# Redesigning a nanobody interface on a bacterial Ap4A hydrolase

An arginine-rich helix poses a mixed problem for a binder. Its positive charges call for acidic partners, yet greasy side chains sit between them and call for the opposite. Here that helix belonged to a bacterial diadenosine tetraphosphate (Ap4A) hydrolase of the HIT family, an enzyme class that cleaves dinucleotides. The binder was a nanobody. Every structure and every effect on binding described below came from computation; nothing was measured at the bench.

Target sequence: MSCEITSGRRTVPGGAVQETRFFHAHQDVAYPIPGQIVVTAKRHFCFLTEMSQAETSEFLPLVQRIRREQERQLGIEHVYYIYNEDTTHHFHLWMVPRYPWMARFGKSIEAVRPALRHAREQMSSEHHLAAVAEAAAKLRESLAREVEGD

Starting nanobody sequence: QVQLVESGGGLVQAGGSLRLSCAASGRTSSIEITGWFRQAPGKEREIVGAIIWKDGSTYYADSVRGRVTISRDYAQNTVYLQMNSLKPEDTAVYYCAAIDIFIGVNINLESDYDYWGQGTQVTVSS

The predicted pose of the binder on its target:
């Protein structure tokens, strides 16, 4: 079943940590959790099965590179990968870091939405946004070095 | 906190039209999705449709597609459900509900909605 097409995207350009031929990866600022990355397809499609072979070949390595640098640069030990085909109108993957402070909001996936609410409501000060920008910069710089060092 | 209040319910003859309103108050800028549900006597509550606030995208259940329209009013923090060509089987209590964090949700699943109104009765007579 094809998705309904809208004029809007769920993510905003800018603050990119990496861009590839087929994808953008950026630090989310709506829920300001350091190292929370959204990987967004440049082409409009909604279902994972619509991803082309070329896009597929690029997607997983990109996600793996980001995941490695989340650990190396930011100490992120665990990440939740979330994509909902029924609530989005454009393919993207959330890479939500599982920080220890999130444990008070519930178990496993049940903690994600309360943690995002907490981030929006309690972590949007200038100090918090600066920490998010610093995390994004670390990821951006390390991903750029990894590509060049190949 | 978000509070939701439905209005506009009532008695209408088959073939008629009705517009329901869902007025939001409190921290309304955090609402990302508003949905309409209905529960007919003896049946499970079911989605009617939903709207994404940011871009106005809408979703409609197959049972009402082509007969309803959902719209939003930013100034009034209100979502409308316009229902046309009403049938006796549309008789139900209609609820509006809202999601403030849409990541990881299923818009068809009532348990994923964070805030609920009290409901408004719609009765369609033959």
């Amino acid at each position: 079943m094809s998705c309904e097409i809208t004029s809007g995207r769920r993510t905003v350009p800018g603050g990119a940590v990496q861009e590839t031929r087929f994808f953008h990866a950026h630090q989310d600022v709506a829920y300001p959790i350091p190292g929370q990355i959204v990987v967004t397809a440049k082409r409009h499609f909604c279902f994972l099965t619509e991803m082309s072979q070329a896009e597929t070949s690029e997607f997983l390595p990109l996600v793996q590179r980001i995941r490695r640098e989340q650990e190396r640069q930011l100490g992120i030990e665990h990440v939740y990968y979330i994509y909902n085909e029924d609530t989005t109108h454009h393919f993207h993957l959330w890479m939500v870091p599982r920080y220890p402070w999130m444990a008070r909001f519930g178990k496993s996936i049940e903690a994600v939405r309360p943690a995002l609410r907490h981030a929006r409501e309690q972590m949007s000060s200038e100090h918090h946004l600066a920490a998010v920008a610093e995390a994004a910069a670390k990821l951006r710089e390390s991903l750029a070095r990894e590509v060049e060092g190949d | 906190q978000v509070q939701l209040v439905e209005s506009g319910g009532g008695l209408v003859q088959a073939g008629g039209s009705l517009r329901l309103s869902c007025a939001a108050s409190g921290r309304t800028s955090s609402i990302e999705i508003t949905g309409w549900f209905r529960q007919a006597p003896g049946k499970e509550r079911e989605i009617v449709g939903a709207i994404i606030w940011k871009d106005g995208s809408t979703y409609y259940a197959d049972s009402v597609r082509g007969r309803v329209t959902i719209s939003r009013d930013y100034a009034q923090n209100t979502v409308y459900l316009q229902m046309n060509s009403l049938k006796p089987e549309d008789t139900a209590v209609y609820y509006c509900a809202a999601i403030d964090i849409f990541i990881g949700v299923n818009i068809n699943l009532e348990s994923d909605y964070d805030y609920w109104g009290q409901g408004t009765q719609v009765t369609v007579s033959s």

Residues are numbered sequentially along each chain, not by an antibody scheme. On the target, the helix presented R113, R117 and R120 alongside I109, V112 and L116. Beside it lay the strand residues I82 and W94 and the loop residues Y31, N84, D86, T87 and H89. The nanobody met this surface mainly through its long third loop (CDR3). There, D100 and D114 formed salt bridges with the target's arginines, while I101 and I103 covered its hydrophobic patches. Each step below was compared with the best design so far.

## 1. D100→R + G104→D + I107→V

Against the best design so far, the D100→R + G104→D + I107→V variant was predicted to lose on affinity, so the starting design was kept. The binder's D100 had paired with the target's R117 and R120, G104 had made only slight contact with I82 and N84, and I107 had rested against T87. The variant's placement was too uncertain for its new contacts to be read. An arginine at 100 would probably have been repelled by the target's arginines, but the three mutations were not separated.

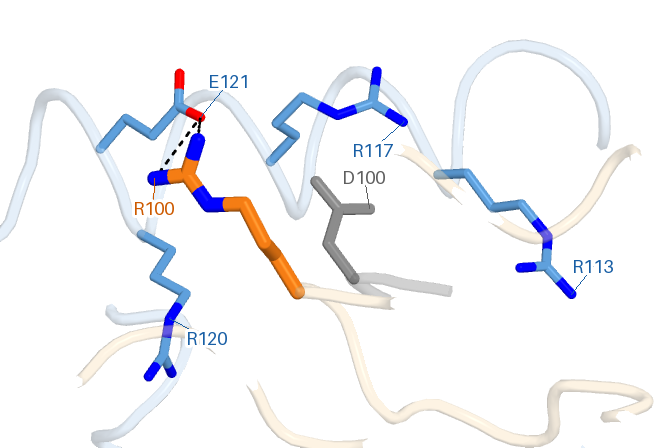
Close-up of D100→R near the target's R113, R117, R120 and E121, with the old side chain in gray, the new one in orange and the target's residues in blue. Dashes in these pictures mark polar contacts in a single prediction; a bond that most other predictions lack is treated as absent in the text.

## 2. I103→V + G104→M

Modeling suggested that, upon I103→V + G104→M, the binder gained affinity for the target, and this became the best design so far. Both residues sat in CDR3. I103 had covered the target's I82, W94 and L116; V103 kept the last two, added Y31 and formed a backbone hydrogen bond to R113. G104 had offered no side chain, whereas M104 reached I82, I109, V112 and R113. The added hydrophobic contact probably helped, though the pair was tested only together.

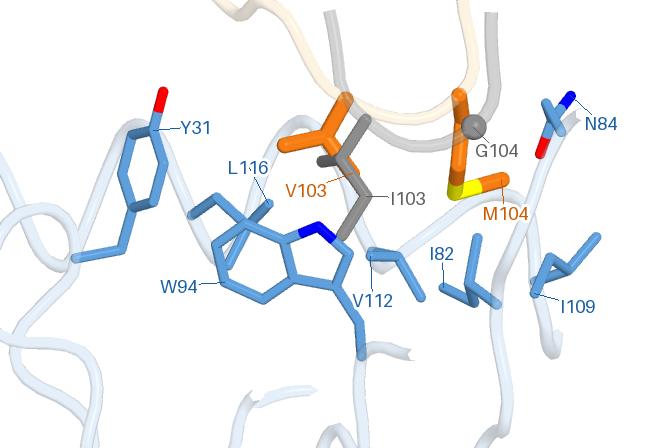
Close-up of I103→V and G104→M near the target's Y31, I82, N84, W94, I109, V112 and L116.

## 3. D55→H + M104→W

The D55→H + M104→W mutations were predicted to render the binder much less potent at binding the target than the best design so far, and they were dropped. In CDR2, D55 had only grazed the target's S7 and R9. In CDR3, M104 had lain over I82, I109, V112 and R113. No reliable placement emerged for either new side chain. Tryptophan is hydrophobic but bulkier and more rigid than methionine, so it may have fitted poorly; the share owed to H55 remained unknown.

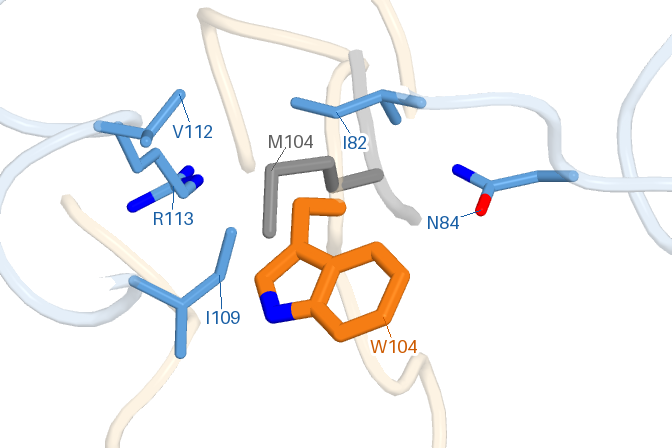
Close-up of M104→W near the target's I82, N84, I109, V112 and R113.

## 4. D55→G

Honestly, the D55→G mutant looked like a step backward in the predictions, and the best design so far stayed in place. This mutation was tested alone. It removed a negatively charged CDR2 side chain that had lain at the edge of the target's S7 and R9, and the variant's own pose was not dependable. Losing a mild attraction to R9 is a possible reason, although the original contact was slight.

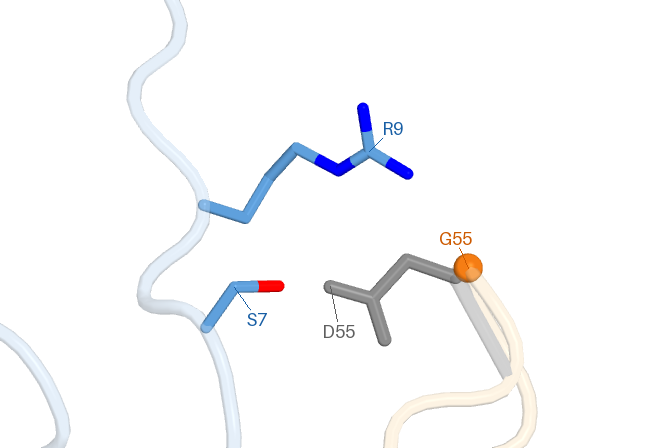
Close-up of D55→G, laid onto the earlier design's pose, near the target's S7 and R9.

## 5. K54→S + M104→F

Against the best design so far, the K54→S + M104→F variant was predicted to lose heavily on affinity, and it was not carried forward. K54, in CDR2, had rested against the target's R9 despite their like charges, and M104 had held its place over I82, I109, V112 and R113. The variant could not be positioned with confidence. Phenylalanine is as greasy as this patch would seem to want, so its rigid aromatic ring may have been the difficulty, but the loss of K54 could equally have contributed.

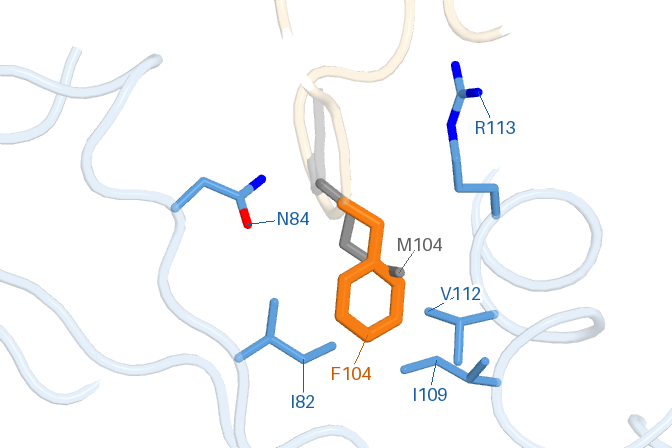
Close-up of M104→F near the target's I82, N84, I109, V112 and R113.

## 6. I101→L + D114→Q

Modeling suggested that, upon I101→L + D114→Q, the binder lost much of its affinity for the target, so the best design so far was unchanged. I101 had nestled among the target's Y31, R113, L116 and R117, with a backbone hydrogen bond to R113. D114 had formed a salt bridge with R113. The new contacts could not be resolved. Glutamine is neutral and cannot replace that salt bridge, which probably cost something; leucine's effect was not isolated.

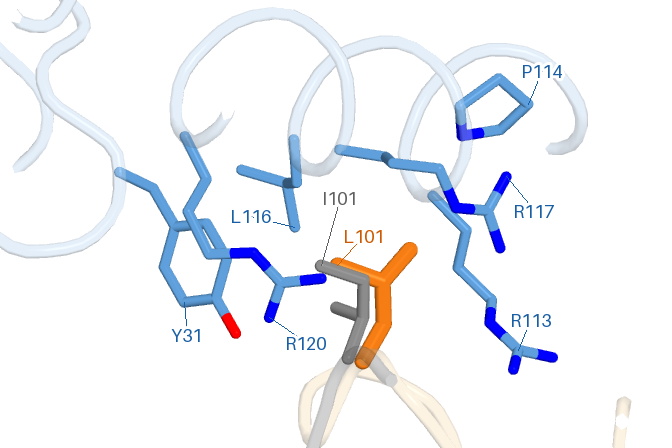
Close-up of I101→L near the target's Y31, R113, P114, L116, R117 and R120.

## 7. V105→E

The V105→E mutation was predicted to render the binder far less potent at binding the target than the best design so far, and it was rejected. V105, in CDR3, had lain against the target's R113. A glutamate there might have been expected to attract the arginine, yet the model gave no trustworthy placement for it. One possible reason is the cost of putting a charged side chain where a small hydrophobic one had sat.

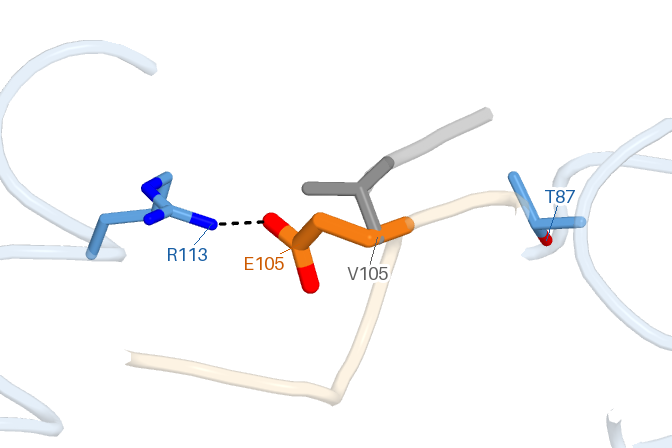
Close-up of V105→E near the target's T87 and R113.

## 8. R27→V + I101→V + F102→V

Honestly, the R27→V + I101→V + F102→V mutant looked like a step backward by prediction, and the best design so far was retained. R27, in CDR1, had formed a salt bridge with the target's E121; V27 had no lasting contact. V101 kept all of I101's contacts, including the backbone hydrogen bond to R113. F102 had leaned on H89, whereas V102 made a backbone hydrogen bond to Y31. Elsewhere, the binder's S57 reached I5, V103 reached I82 and D114 paired with R117. The lost R27 salt bridge may have outweighed these gains, but the three mutations were not tested apart.

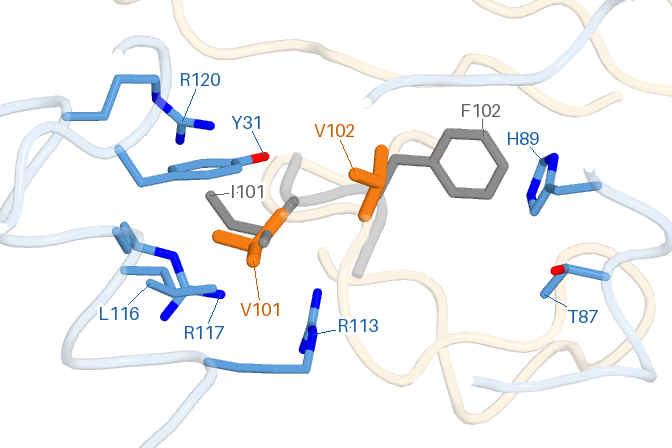
Close-up of I101→V and F102→V near the target's Y31, T87, H89, R113, L116, R117 and R120.

## 9. D100→T

Against the best design so far, the D100→T variant was predicted to lose heavily on affinity, and it was set aside. D100 had formed salt bridges with the target's R113 and R117 and a backbone hydrogen bond to R120. Threonine is polar but uncharged, so it could not have preserved the salt bridges, a likely reason for the loss in this binding pose. The variant's own contacts were too uncertain to interpret.

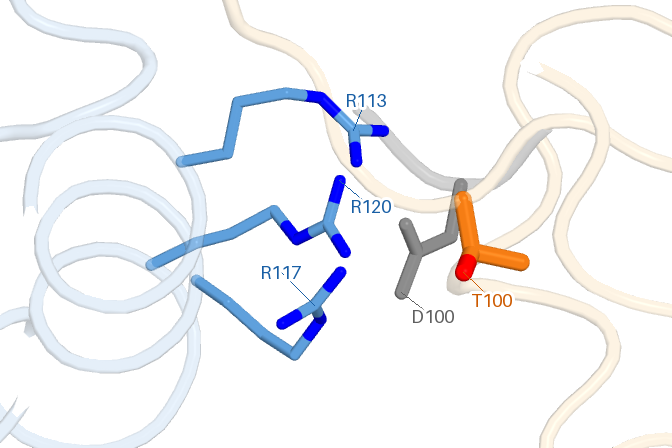
Close-up of D100→T, laid onto the earlier design's pose, near the target's R113, R117 and R120.

## 10. I99→Y

Modeling suggested that, upon I99→Y, the binder lost much of its affinity for the target, and the best design so far remained in use. I99 lay at the start of CDR3 and had touched the target's R113 only lightly. So large a predicted loss was not explained by that contact, and the tyrosine could not be placed reliably.

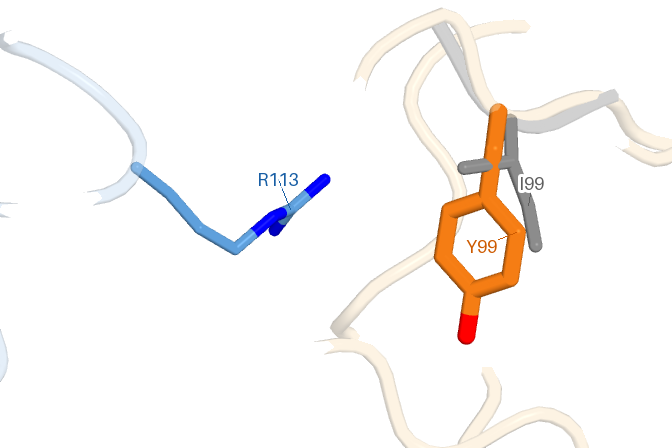
Close-up of I99→Y near the target's R113.

## 11. D55→G + Y59→H + D100→T

The D55→G + Y59→H + D100→T mutations were predicted to render the binder more potent at binding the target, and the combination became the best design so far. The binding pose shifted. G55 now lay near the target's H89, and H59 lay near D86, where Y59 had rested against M1. T100 gave up the salt bridges of D100 but formed backbone hydrogen bonds to Y31 and R120 and a further hydrogen bond to R120.

Elsewhere, the binder's I52 met T87, V103 met I82 and V105 gained a backbone hydrogen bond to N84. Lost were R27's salt bridge with E121, S30's backbone hydrogen bond to R120 and E32's hydrogen bond to Y31. D55→G and D100→T had each been unfavorable alone, so their effects appeared to depend on context. Y59→H was not tested alone and cannot be given the credit.

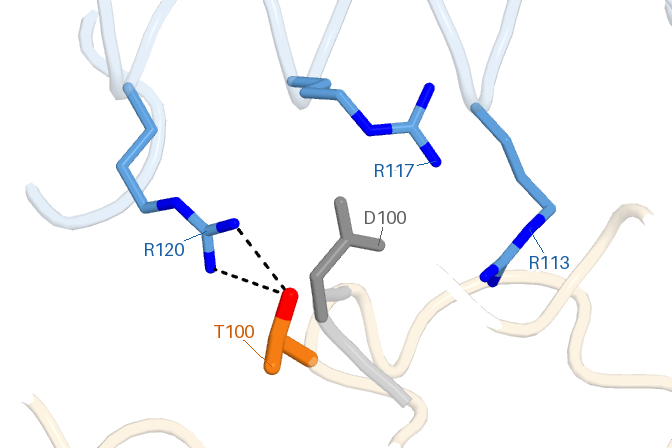
Close-up of D100→T near the target's R113, R117 and R120.

## 12. E32→S + I99→T

Honestly, the E32→S + I99→T mutant looked like a large step backward in the predictions, and it was not kept. In the shifted pose, E32 (CDR1) had no lasting contact with the target, and I99 only brushed R113. The contacts therefore did not account for the size of the loss, and the variant's pose was unreliable. Threonine, like the tyrosine tried earlier at 99, is more polar than isoleucine, which may have mattered.

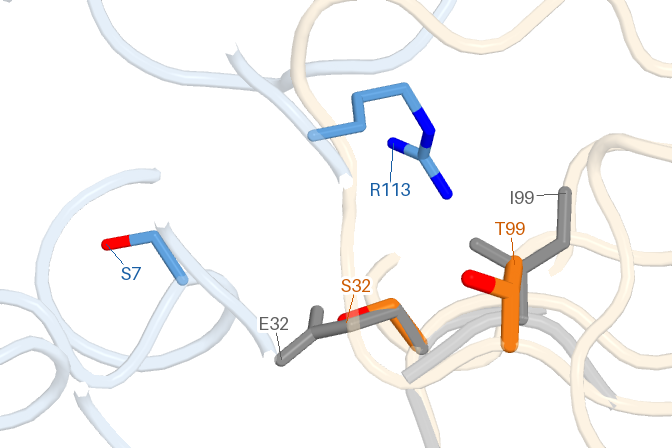
Close-up of E32→S and I99→T, laid onto the earlier design's pose, near the target's S7 and R113.

## 13. K54→S + D112→Y

Against the best design so far, the K54→S + D112→Y variant was predicted to lose on affinity, so neither mutation was carried forward. K54 had lain against the target's T6 and H89, with a backbone hydrogen bond to H89; S54 kept only a hydrogen bond to H89. Y112 preserved the backbone hydrogen bond and the packing of D112 on R113 but lost its salt bridge. The binder's M104 gained a backbone hydrogen bond to R113 and D114 a salt bridge with it, while I107 lost T87. The missing negative charge at 112 was a plausible contributor.

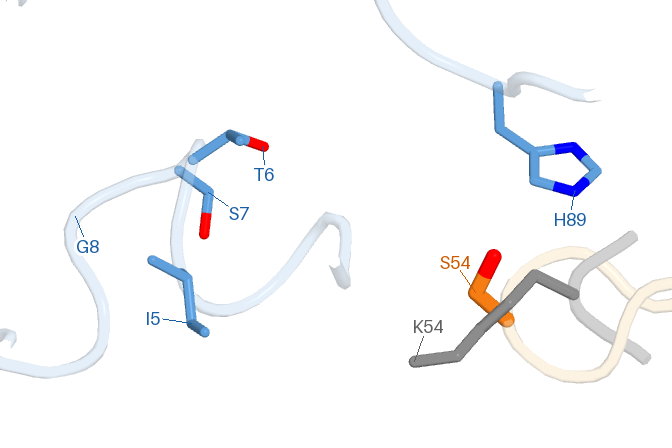
Close-up of K54→S near the target's I5, T6, S7, G8 and H89.

## 14. F102→I + I107→L

Modeling suggested that, upon F102→I + I107→L, the binder gained affinity for the target, and the pair entered the best design so far. F102 had lain against the target's Y31 and W94, whereas I102 turned up against T88. L107 kept the contact with T87 that I107 had made. The binder's H59 also gained a side-chain hydrogen bond to the backbone of D86. That bond may have helped, but the contacts did not show which mutation mattered.

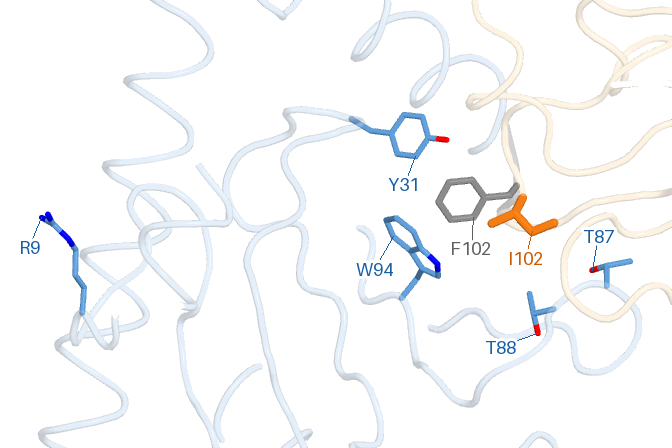
Close-up of F102→I near the target's R9, Y31, T87, T88 and W94.

## 15. I102→G

The I102→G mutation was predicted to render the binder more potent at binding the target than the best design so far, which it replaced. I102 had rested against the target's T88; G102 made only a faint contact with Y31. The gain came despite the loss of a hydrophobic side chain, so the contacts did not explain it. Relief from unneeded bulk is one possibility.

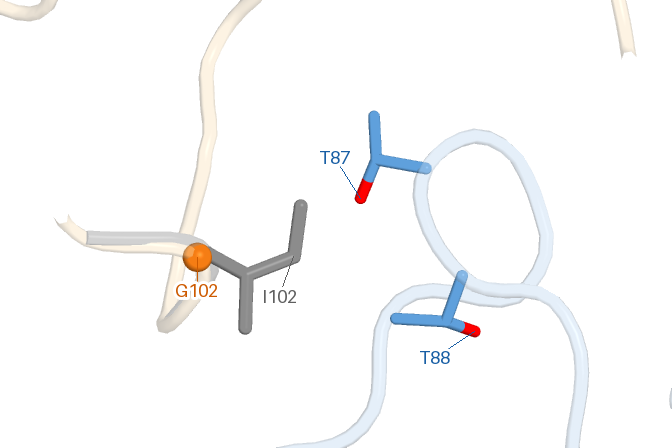
Close-up of I102→G near the target's T87 and T88.

## 16. I52→R + H59→Y

Honestly, the I52→R + H59→Y mutant looked like a step backward by prediction, and the best design so far stood. I52, in CDR2, had covered the target's T87; R52 instead made a side-chain hydrogen bond to that residue's backbone. H59 had hydrogen-bonded to the backbone of D86 and lain against it, but Y59 had no stable contact.

The pose shifted again. E32 gained a hydrogen bond to Y31 and G102 a backbone hydrogen bond to it, while I33 and V105 both lost T87. The reduced hydrophobic cover around T87 may have contributed, although the two mutations were not separated.

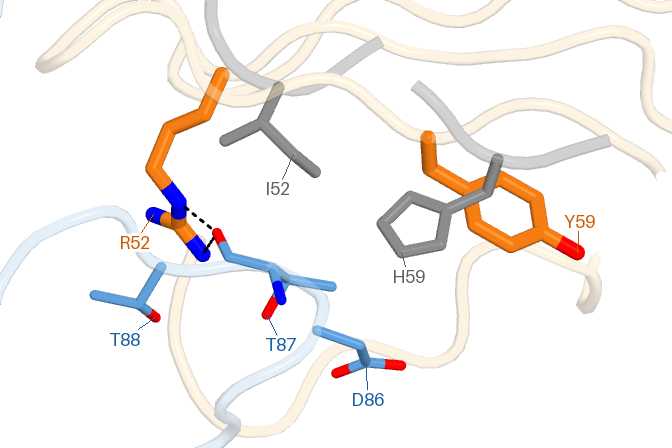
Close-up of I52→R and H59→Y near the target's D86, T87 and T88.

## The final design

The best design overall was the one reached with I102→G. It differed from the starting nanobody by D55→G, Y59→H, D100→T, F102→G, I103→V, G104→M and I107→L, and it was predicted to bind far better than the start. Its modelled interface carried moderate confidence.

Final nanobody sequence: QVQLVESGGGLVQAGGSLRLSCAASGRTSSIEITGWFRQAPGKEREIVGAIIWKGGSTHYADSVRGRVTISRDYAQNTVYLQMNSLKPEDTAVYYCAAITIGVMVNLNLESDYDYWGQGTQVTVSS

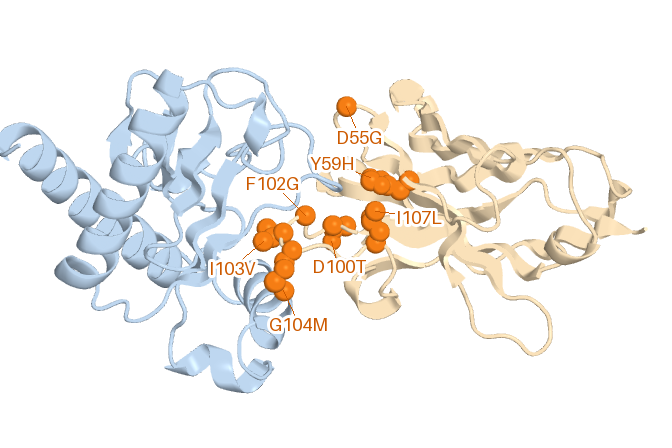
The whole final complex, with the target in pale blue, the binder in pale orange and the side chains that differ from the start as orange spheres.

## What this target wants from a binder

The predictions favored a CDR3 that combined hydrophobic cover with acidic side chains. In the final model, the binder's I101, V103 and M104 covered the helix and the neighboring strands, touching the target's I82, W94, I109, V112 and L116. Position 104 seemed to want a flexible, greasy side chain: methionine arrived in an improved pair, while variants carrying aspartate, tryptophan or phenylalanine there all fell back, each alongside other mutations. At 105, a small hydrophobic residue was favored over glutamate.

Negative charge was best kept at 112 and 114, where D112 faced the target's R113 and D114 faced R117. Neutral replacements at both positions appeared only in losing combinations. Position 100 depended on context: aspartate suited the early pose, while threonine worked in the shifted one. Arginine there is best avoided, on charge grounds and with the caution that it was tested in company.

Around the target's D86 and T87, the predictions favored I52, H59 and L107, though none was isolated. K54 was also worth keeping, since both serine variants lost, again with partners. Position 102 favored glycine over isoleucine in a direct test, a reminder that more contact is not always better. I99 seemed best left alone, for reasons the contacts did not reveal. Glycine at 55 was unfavorable alone but acceptable within the later combination, so a mutation rejected in one pose may merit another trial after the pose has changed.